Scientist: The target is a Rid family hydrolase from Actinomycetes: MSPSEDASPLTRRAASAPGEANTSAPAGSPERYSEYTTPPPGVTITEAQALNVLKQITANLKAQGLTLRDVISMRAYLANAPGSDTADFAGWNRAYRQYFANTDLSTGAPVKVPLGTAPPALAMYVNSARPSRVTLEIENLPVPGWLVEVEIVAAFR

The starting design is a 63-residue minibinder: MKRNPPIPPVPLKEGSGKVRYIEIRVQPPSDDDALVIIEYRDADGRLLAVAINYDGIITVEQA

The two are predicted to dock like this:
Amino acid sequence: MSPSEDASPLTRRAASAPGEANTSAPAGSPERYSEYTTPPPGVTITEAQALNVLKQITANLKAQGLTLRDVISMRAYLANAPGSDTADFAGWNRAYRQYFANTDLSTGAPVKVPLGTAPPALAMYVNSARPSRVTLEIENLPVPGWLVEVEIVAAFR
Amino acid sequence: MKRNPPIPPVPLKEGSGKVRYIEIRVQPPSDDDALVIIEYRDADGRLLAVAINYDGIITVEQA
Repeated sequence: MSPSEDASPLTRRAASAPGEANTSAPAGSPERYSEYTTPPPGVTITEAQALNVLKQITANLKAQGLTLRDVISMRAYLANAPGSDTADFAGWNRAYRQYFANTDLSTGAPVKVPLGTAPPALAMYVNSARPSRVTLEIENLPVPGWLVEVEIVAAFR
Repeated sequence: MKRNPPIPPVPLKEGSGKVRYIEIRVQPPSDDDALVIIEYRDADGRLLAVAINYDGIITVEQA
């Protein structure tokens, strides 16, 4: 019998969750997969989970000798946050813009982007890439509390 | 030691094709589910290898 169902210190083995934030949160809670233990103002739980996922993608690309500029396609799968009848597409898009599509198309200059409700600021990762992107609302992901899954394809030169 | 390290570069079998693309999926953990999966593919889309980070343990399967 796995003790991970008890939402106890043993769920810290499931601290293999994406990113390093909030690994003490109970298994099954959305906060467990958040980039933040204490999110900045207005950062939604979907936004926070998406930032965690994008941080992991960035690190894994770097380990392969690639960067986010090499990403050519992306799929995002969003489940509804607790208490909501719809997926938080806006929160996902805020997180996406922290890592992608955050330069002016005509000038190439960085554009300021929001984090939660904060005034727009320089993105976490300045990147002009605009991969082919599909964002889908789904009923559930297979793990309780999990709201955001992302798949990317990146190309070597 | 970081509990969720990035997957390191995967050496391929002798005679395998060259990697042209990777697909990365990031999944939150469950008791036994993978956290990060990388599929390595050649120019024709043929799968050459899969690397999986299960709860901080990295395994590689060659095609």

Where do they meet?

Colleague: The binder's first strand pairs with the target's backbone at V150, I152, A154 and F156. Its side chains, with the second strand and an N-terminal loop, also meet a target helix bearing V53, I57, N60 and Q64. All structures and binding changes here are predicted, not measured.

Scientist: Call the best design so far the parent. Does Y21H tend to improve or spoil its binding?

Colleague: It is predicted to spoil it badly. In the first strand, Y21 rests on target I72, V153 and A155. Histidine, smaller and more polar, probably covers that hydrophobic patch poorly, and no reliable pose emerges.

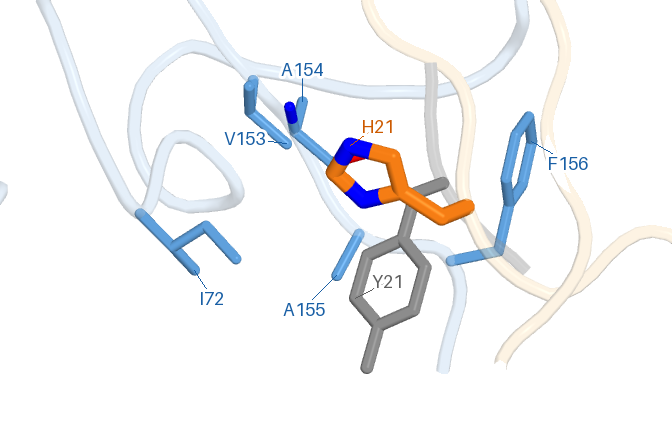
Y21H is overlaid on the parent's pose near target I72, V153 and A155, with the old side chain gray, the new orange and target residues blue. These views use one predicted model apiece and draw its polar contacts as dashes; the text counts only contacts that most of the models share.

Scientist: True or false: Y21L binds less tightly than the parent.

Colleague: True, far less in the prediction. This mutant cannot be placed confidently either. Leucine is hydrophobic, so the patch may need tyrosine's broad ring.

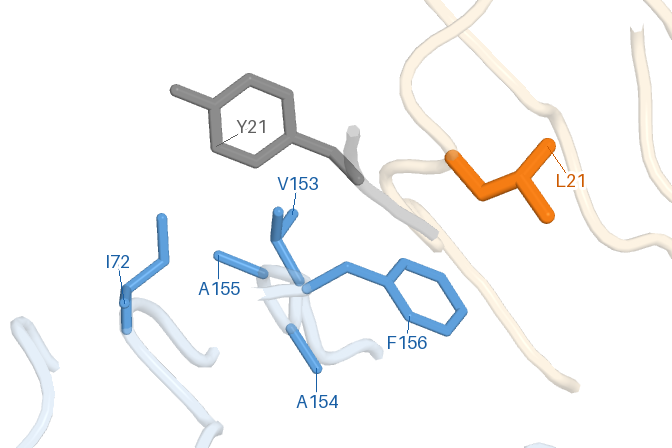
Y21L is overlaid on the parent's pose beside target I72, V153 and A155.

Scientist: Does P29A weaken or strengthen the grip?

Colleague: It strengthens the predicted grip and becomes the parent. P29, ending the first strand, lies against target P18 and Y33; alanine only grazes target V143. The binder shifts and its D32 gains a salt bridge to target R32, so the benefit may be indirect.

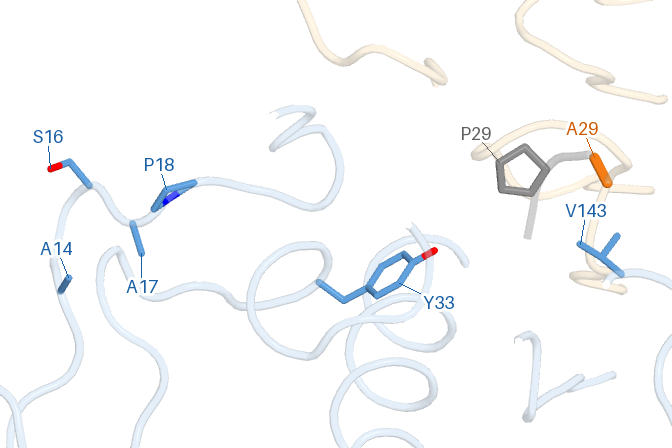
P29A is shown with target P18, Y33 and V143.

Scientist: Sort R20L: stronger binder, weaker binder, or no change.

Colleague: Much weaker, as computed, with no dependable pose. Binder R20 pairs with target F156 through its backbone, which leucine could also do, so the contacts don't explain the loss.

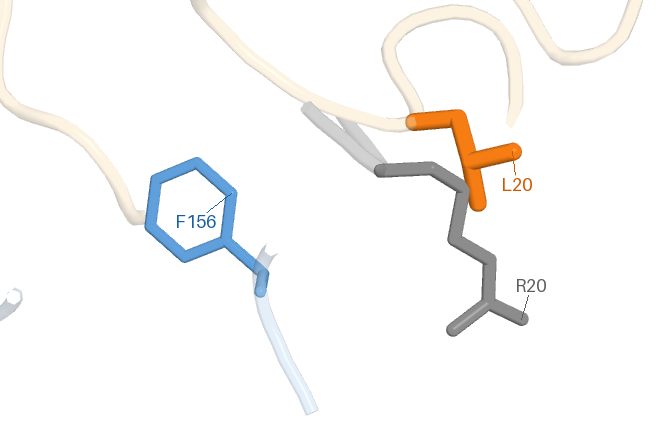
R20L is superimposed on the parent's pose beside target F156.

Scientist: Can I24Y out-bind the parent?

Colleague: No, it is predicted to fall far short. Midway along the first strand, I24 nestles against target N60, L61 and I152, bonding to I152's backbone. Tyrosine yields no convincing pose, probably being too bulky between helix and strand.

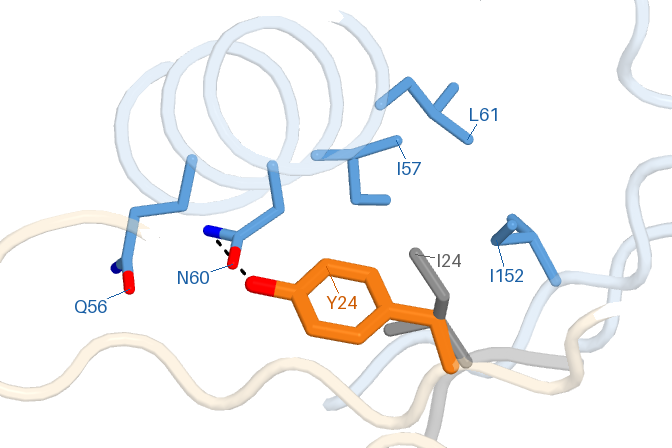
I24Y appears with target N60, L61 and I152.

Scientist: Does P6A improve or spoil binding?

Colleague: Neither, it seems from the prediction. This loop proline touches target A59, N60 and A63. Alanine keeps the first two, suggesting the third matters little. The parent stays.

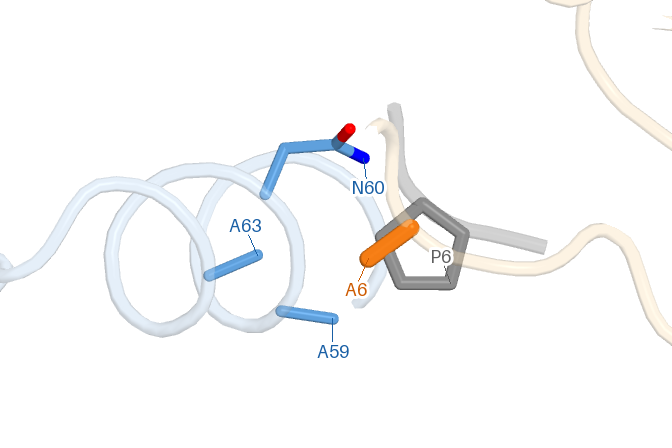
P6A is shown beside target A59, N60 and A63.

Scientist: True or false: V26W binds less tightly than the parent.

Colleague: True, by a large computed margin. First-strand V26 sits against target V53, Q56 and I57. Tryptophan keeps the backbone bond to target V150 but trades I57 for W146, and binder I38 leaves target N60. Despite new contacts from binder P9 and Y21, the large ring probably disturbs the fit.

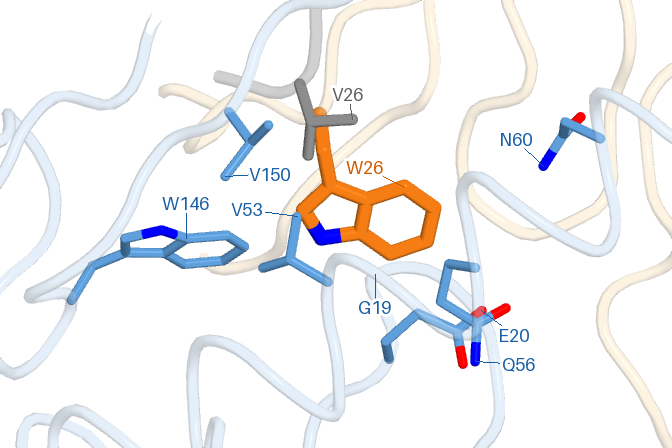
V26W appears with target V53, Q56, W146 and V150.

Scientist: Does P28A weaken or strengthen the grip?

Colleague: It strengthens the modelled grip and joins P29A in the parent. P28 leans on target V143 and W146, whereas alanine makes only glancing contacts. The pose moves: binder D32 loses its salt bridge, but D31 gains one to target K55, binder D33 hydrogen-bonds to target W146, and binder Q27 meets target P142. Removing a rigid proline may let the strand's end settle.

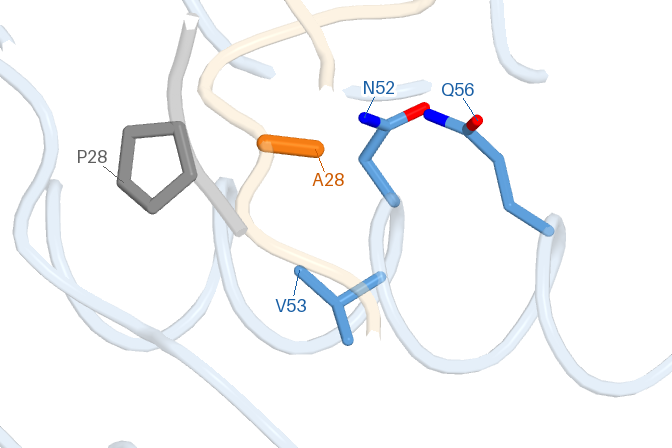
P28A is shown near target N52, V53 and Q56, with the old binder overlaid on the new pose.

Scientist: Sort P8Y/I24P/D32Y: stronger, weaker, or no change.

Colleague: Far weaker by prediction, without a reliable pose. In the parent's loops, P8 only brushes target Q64 and D32 has no steady partner. Proline at 24 lacks the amide hydrogen for pairing with target I152, making it the likeliest cause, though it isn't isolated.

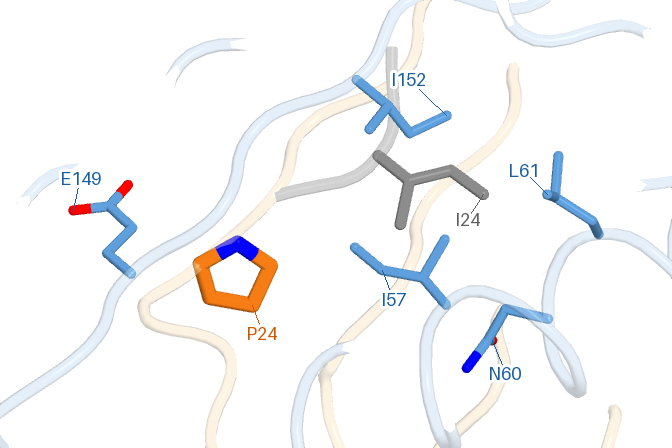
I24P is overlaid on the parent's pose near target N60, L61 and I152.

Scientist: Can Q27A/D44R/Y54R out-bind the parent?

Colleague: Yes, it is predicted to, and all three carry forward. Binder A27 keeps target W146 and E149 but loses P142. Third-strand R54 lies against W146, which tyrosine only skimmed, and binder N4 regains a hydrogen bond to target Q56. Loop position 44 has no steady contact either way. Arginine suits an aromatic face, but no single mutation can take the credit.

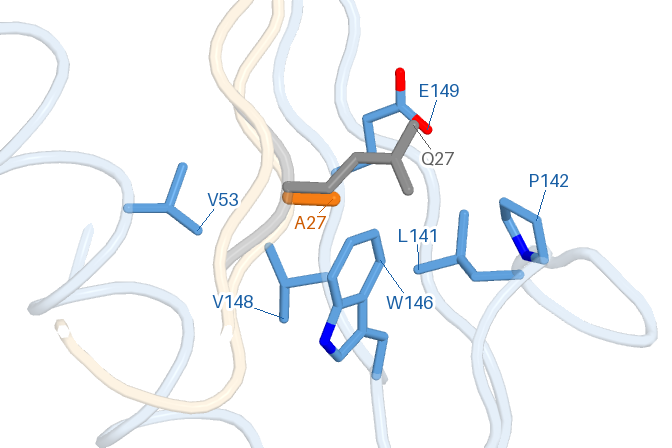
Q27A appears with target P142, W146 and E149.

Scientist: Does K2I improve or spoil binding?

Colleague: Neither, as modelled, so the parent stays. At this N-terminal position, neither lysine nor isoleucine holds a steady target contact.

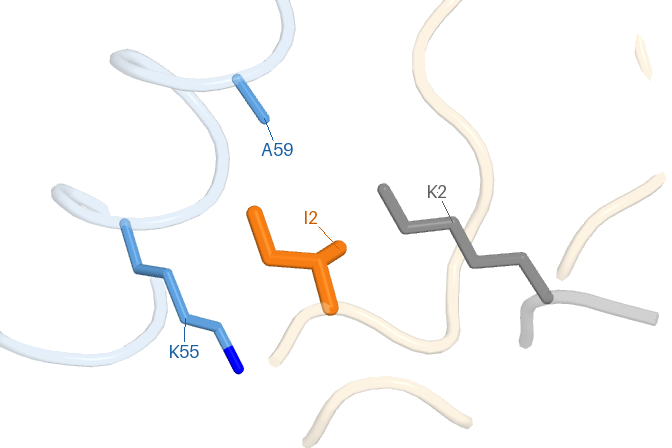
K2I is shown near target K55 and A59, with the old binder overlaid on the new pose.

Scientist: True or false: I22F/L35F/Y40W binds less tightly than the parent.

Colleague: True, predicted binding drops sharply. Binder F22 adds target N60 and L61 to isoleucine's Q64, L66 and F156. In the second strand, F35 keeps target W146, while W40 keeps target Q64 and adds F156. Yet binder I24, D31 and I38 lose target L61, N52 and Q64, respectively. Crowding is plausible, but the mutations' effects can't be separated.

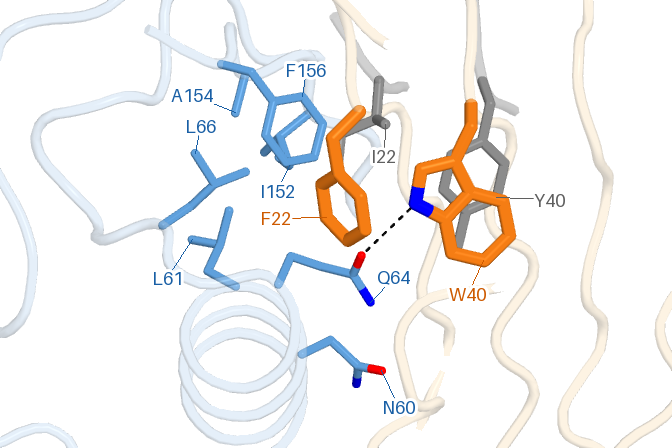
I22F/Y40W appears with target L61, Q64, L66 and F156.

Scientist: Does A28R weaken or strengthen the grip?

Colleague: It weakens the computed grip. Arginine presses on target N52, V53 and Q56, which alanine hardly reaches. Binder N4 loses its bond to Q56, and binder D31 loses target N52 and K55, perhaps displaced by the long side chain.

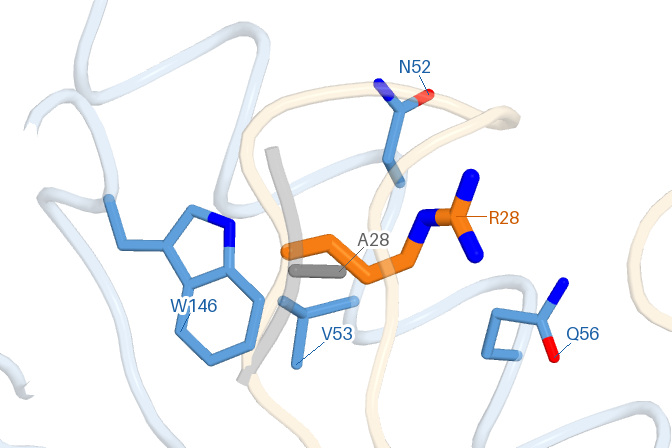
A28R is shown with target N52, V53 and Q56.

Scientist: Sort P6A on the current parent: stronger, weaker, or no change.

Colleague: No predicted change, and it isn't kept. Alanine again gives up target A63 while retaining A59 and N60.

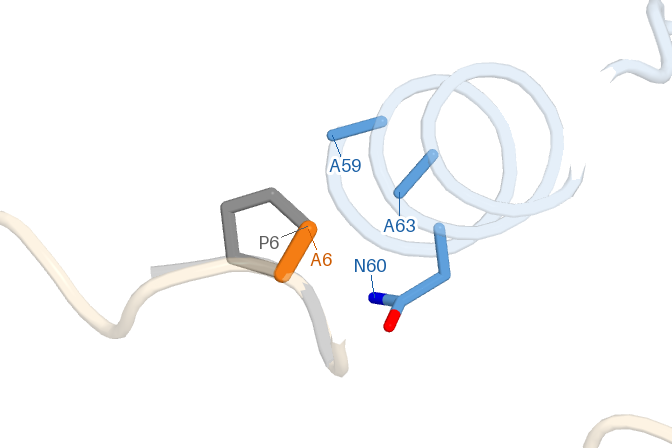
P6A appears beside target A59, N60 and A63.

Scientist: Can R20Y out-bind the parent?

Colleague: No, it ties in the prediction, so arginine stays. Tyrosine preserves the backbone pairing with target F156. Positive charge therefore seems unnecessary here, and leucine's failure remains unexplained.

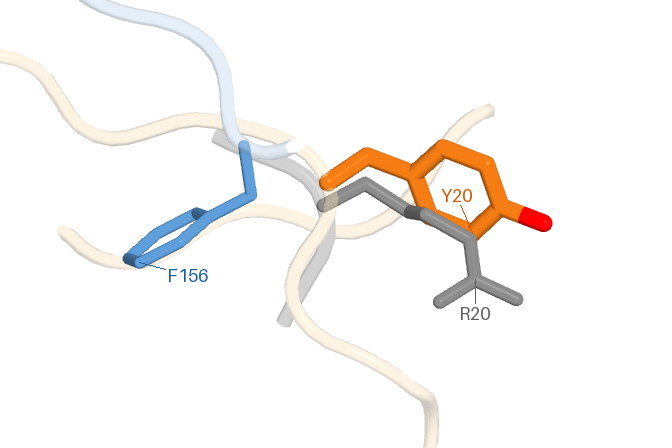
R20Y is shown beside target F156.

Scientist: Does V26R improve or spoil binding?

Colleague: It is expected to spoil it severely. Valine's snug contacts and its backbone bond to target V150 give way to light touches. The binder shifts, its D31 losing the bridge to target K55, and its D33 and L35 losing contacts with target W146. As with tryptophan, the site seems too tight, and it probably disfavors charge too.

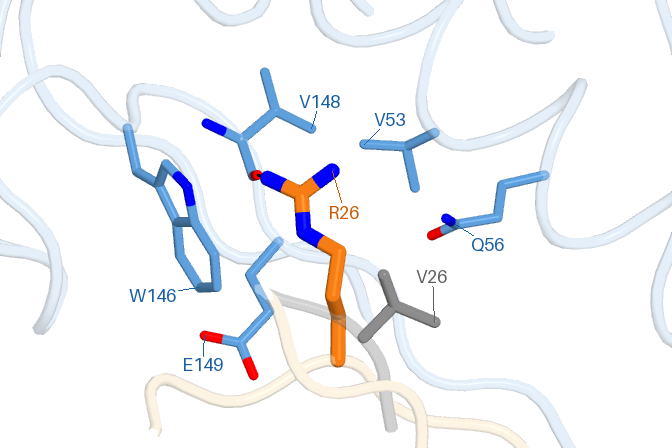
V26R is shown near target V53, Q56 and V148, with the old binder overlaid on the new pose.

Scientist: True or false: K2L binds less tightly than the parent.

Colleague: False; predicted binding is roughly equal, and lysine stays. Leucine reaches target K55 and A59, where lysine has no steady hold, but this peripheral contact apparently adds little.

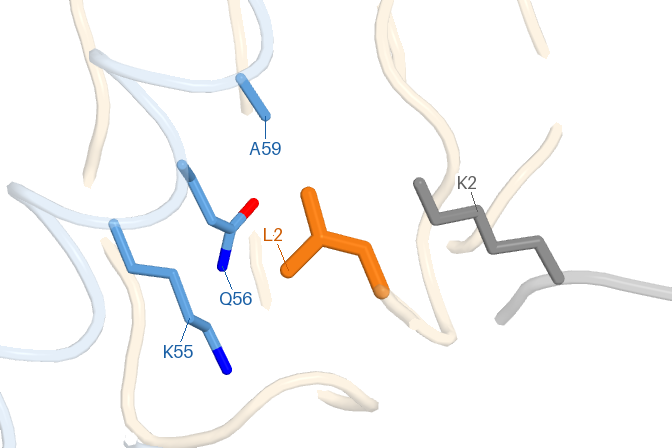
K2L is shown near target K55, Q56 and A59, with the old binder overlaid on the new pose.

Scientist: Does A28H weaken or strengthen the grip?

Colleague: It weakens it in the model. Replacing alanine's light touches, histidine meets target Y33 and Q49 and hydrogen-bonds to W146 and V148. But binder N4, D31 and D33 lose hydrogen bonds to target Q56, N52 and W146, respectively. As with arginine, local gains seem to cost more elsewhere.

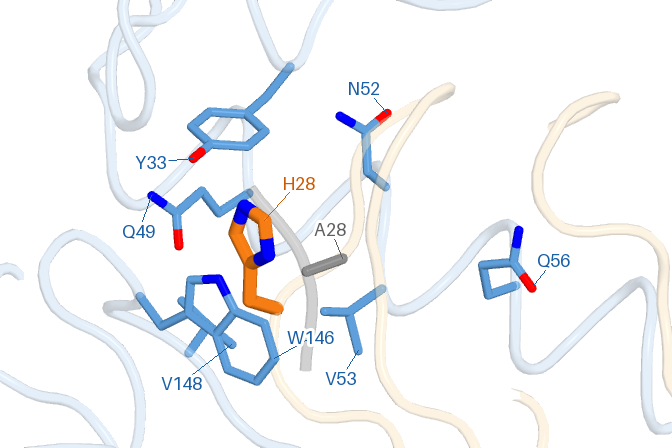
A28H appears with target Y33, Q49, W146 and V148.

Scientist: Which design is best overall?

Colleague: Q27A/P28A/P29A/D44R/Y54R, predicted to bind far better than the start, with a confidently modelled interface: MKRNPPIPPVPLKEGSGKVRYIEIRVAAASDDDALVIIEYRDARGRLLAVAINRDGIITVEQA

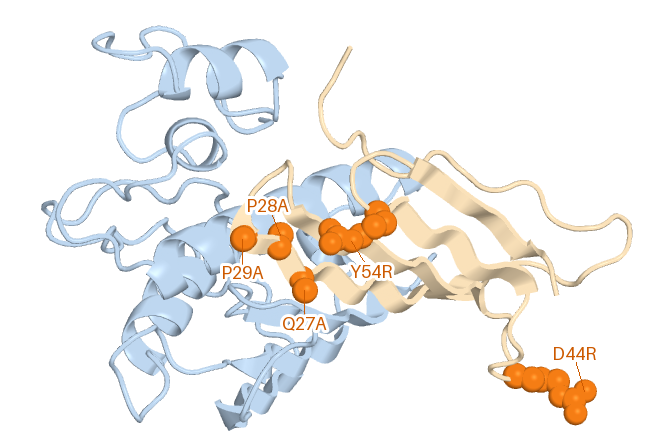
The final complex shows the target in pale blue and the binder in pale orange, with side chains that differ from the start as orange spheres.

Scientist: What does this target want from a binder?

Colleague: The predictions favor a strand paired along target V150 to F156 through binder positions 20, 22, 24 and 26. They favor tyrosine at 21 over target V153 and A155, and compact, branched hydrophobics facing the helix: I24, V26 and probably I22. Binder I38 and Y40 add support around target Q64.

At the strand's end, they favor alanine over proline at 28 and 29. In that arrangement, binder D31 reaches target N52 and K55, while binder A27, D33, L35 and R54 surround target W146. Binder positions 2 and 6 tolerate the substitutions tried, and 20 accepts arginine or tyrosine.

They argue against bulk at 24, 26 or 28, histidine or leucine at 21, leucine at 20, and probably proline within the paired strand. Extra contacts from a larger side chain seem a poor trade when its neighbors lose theirs.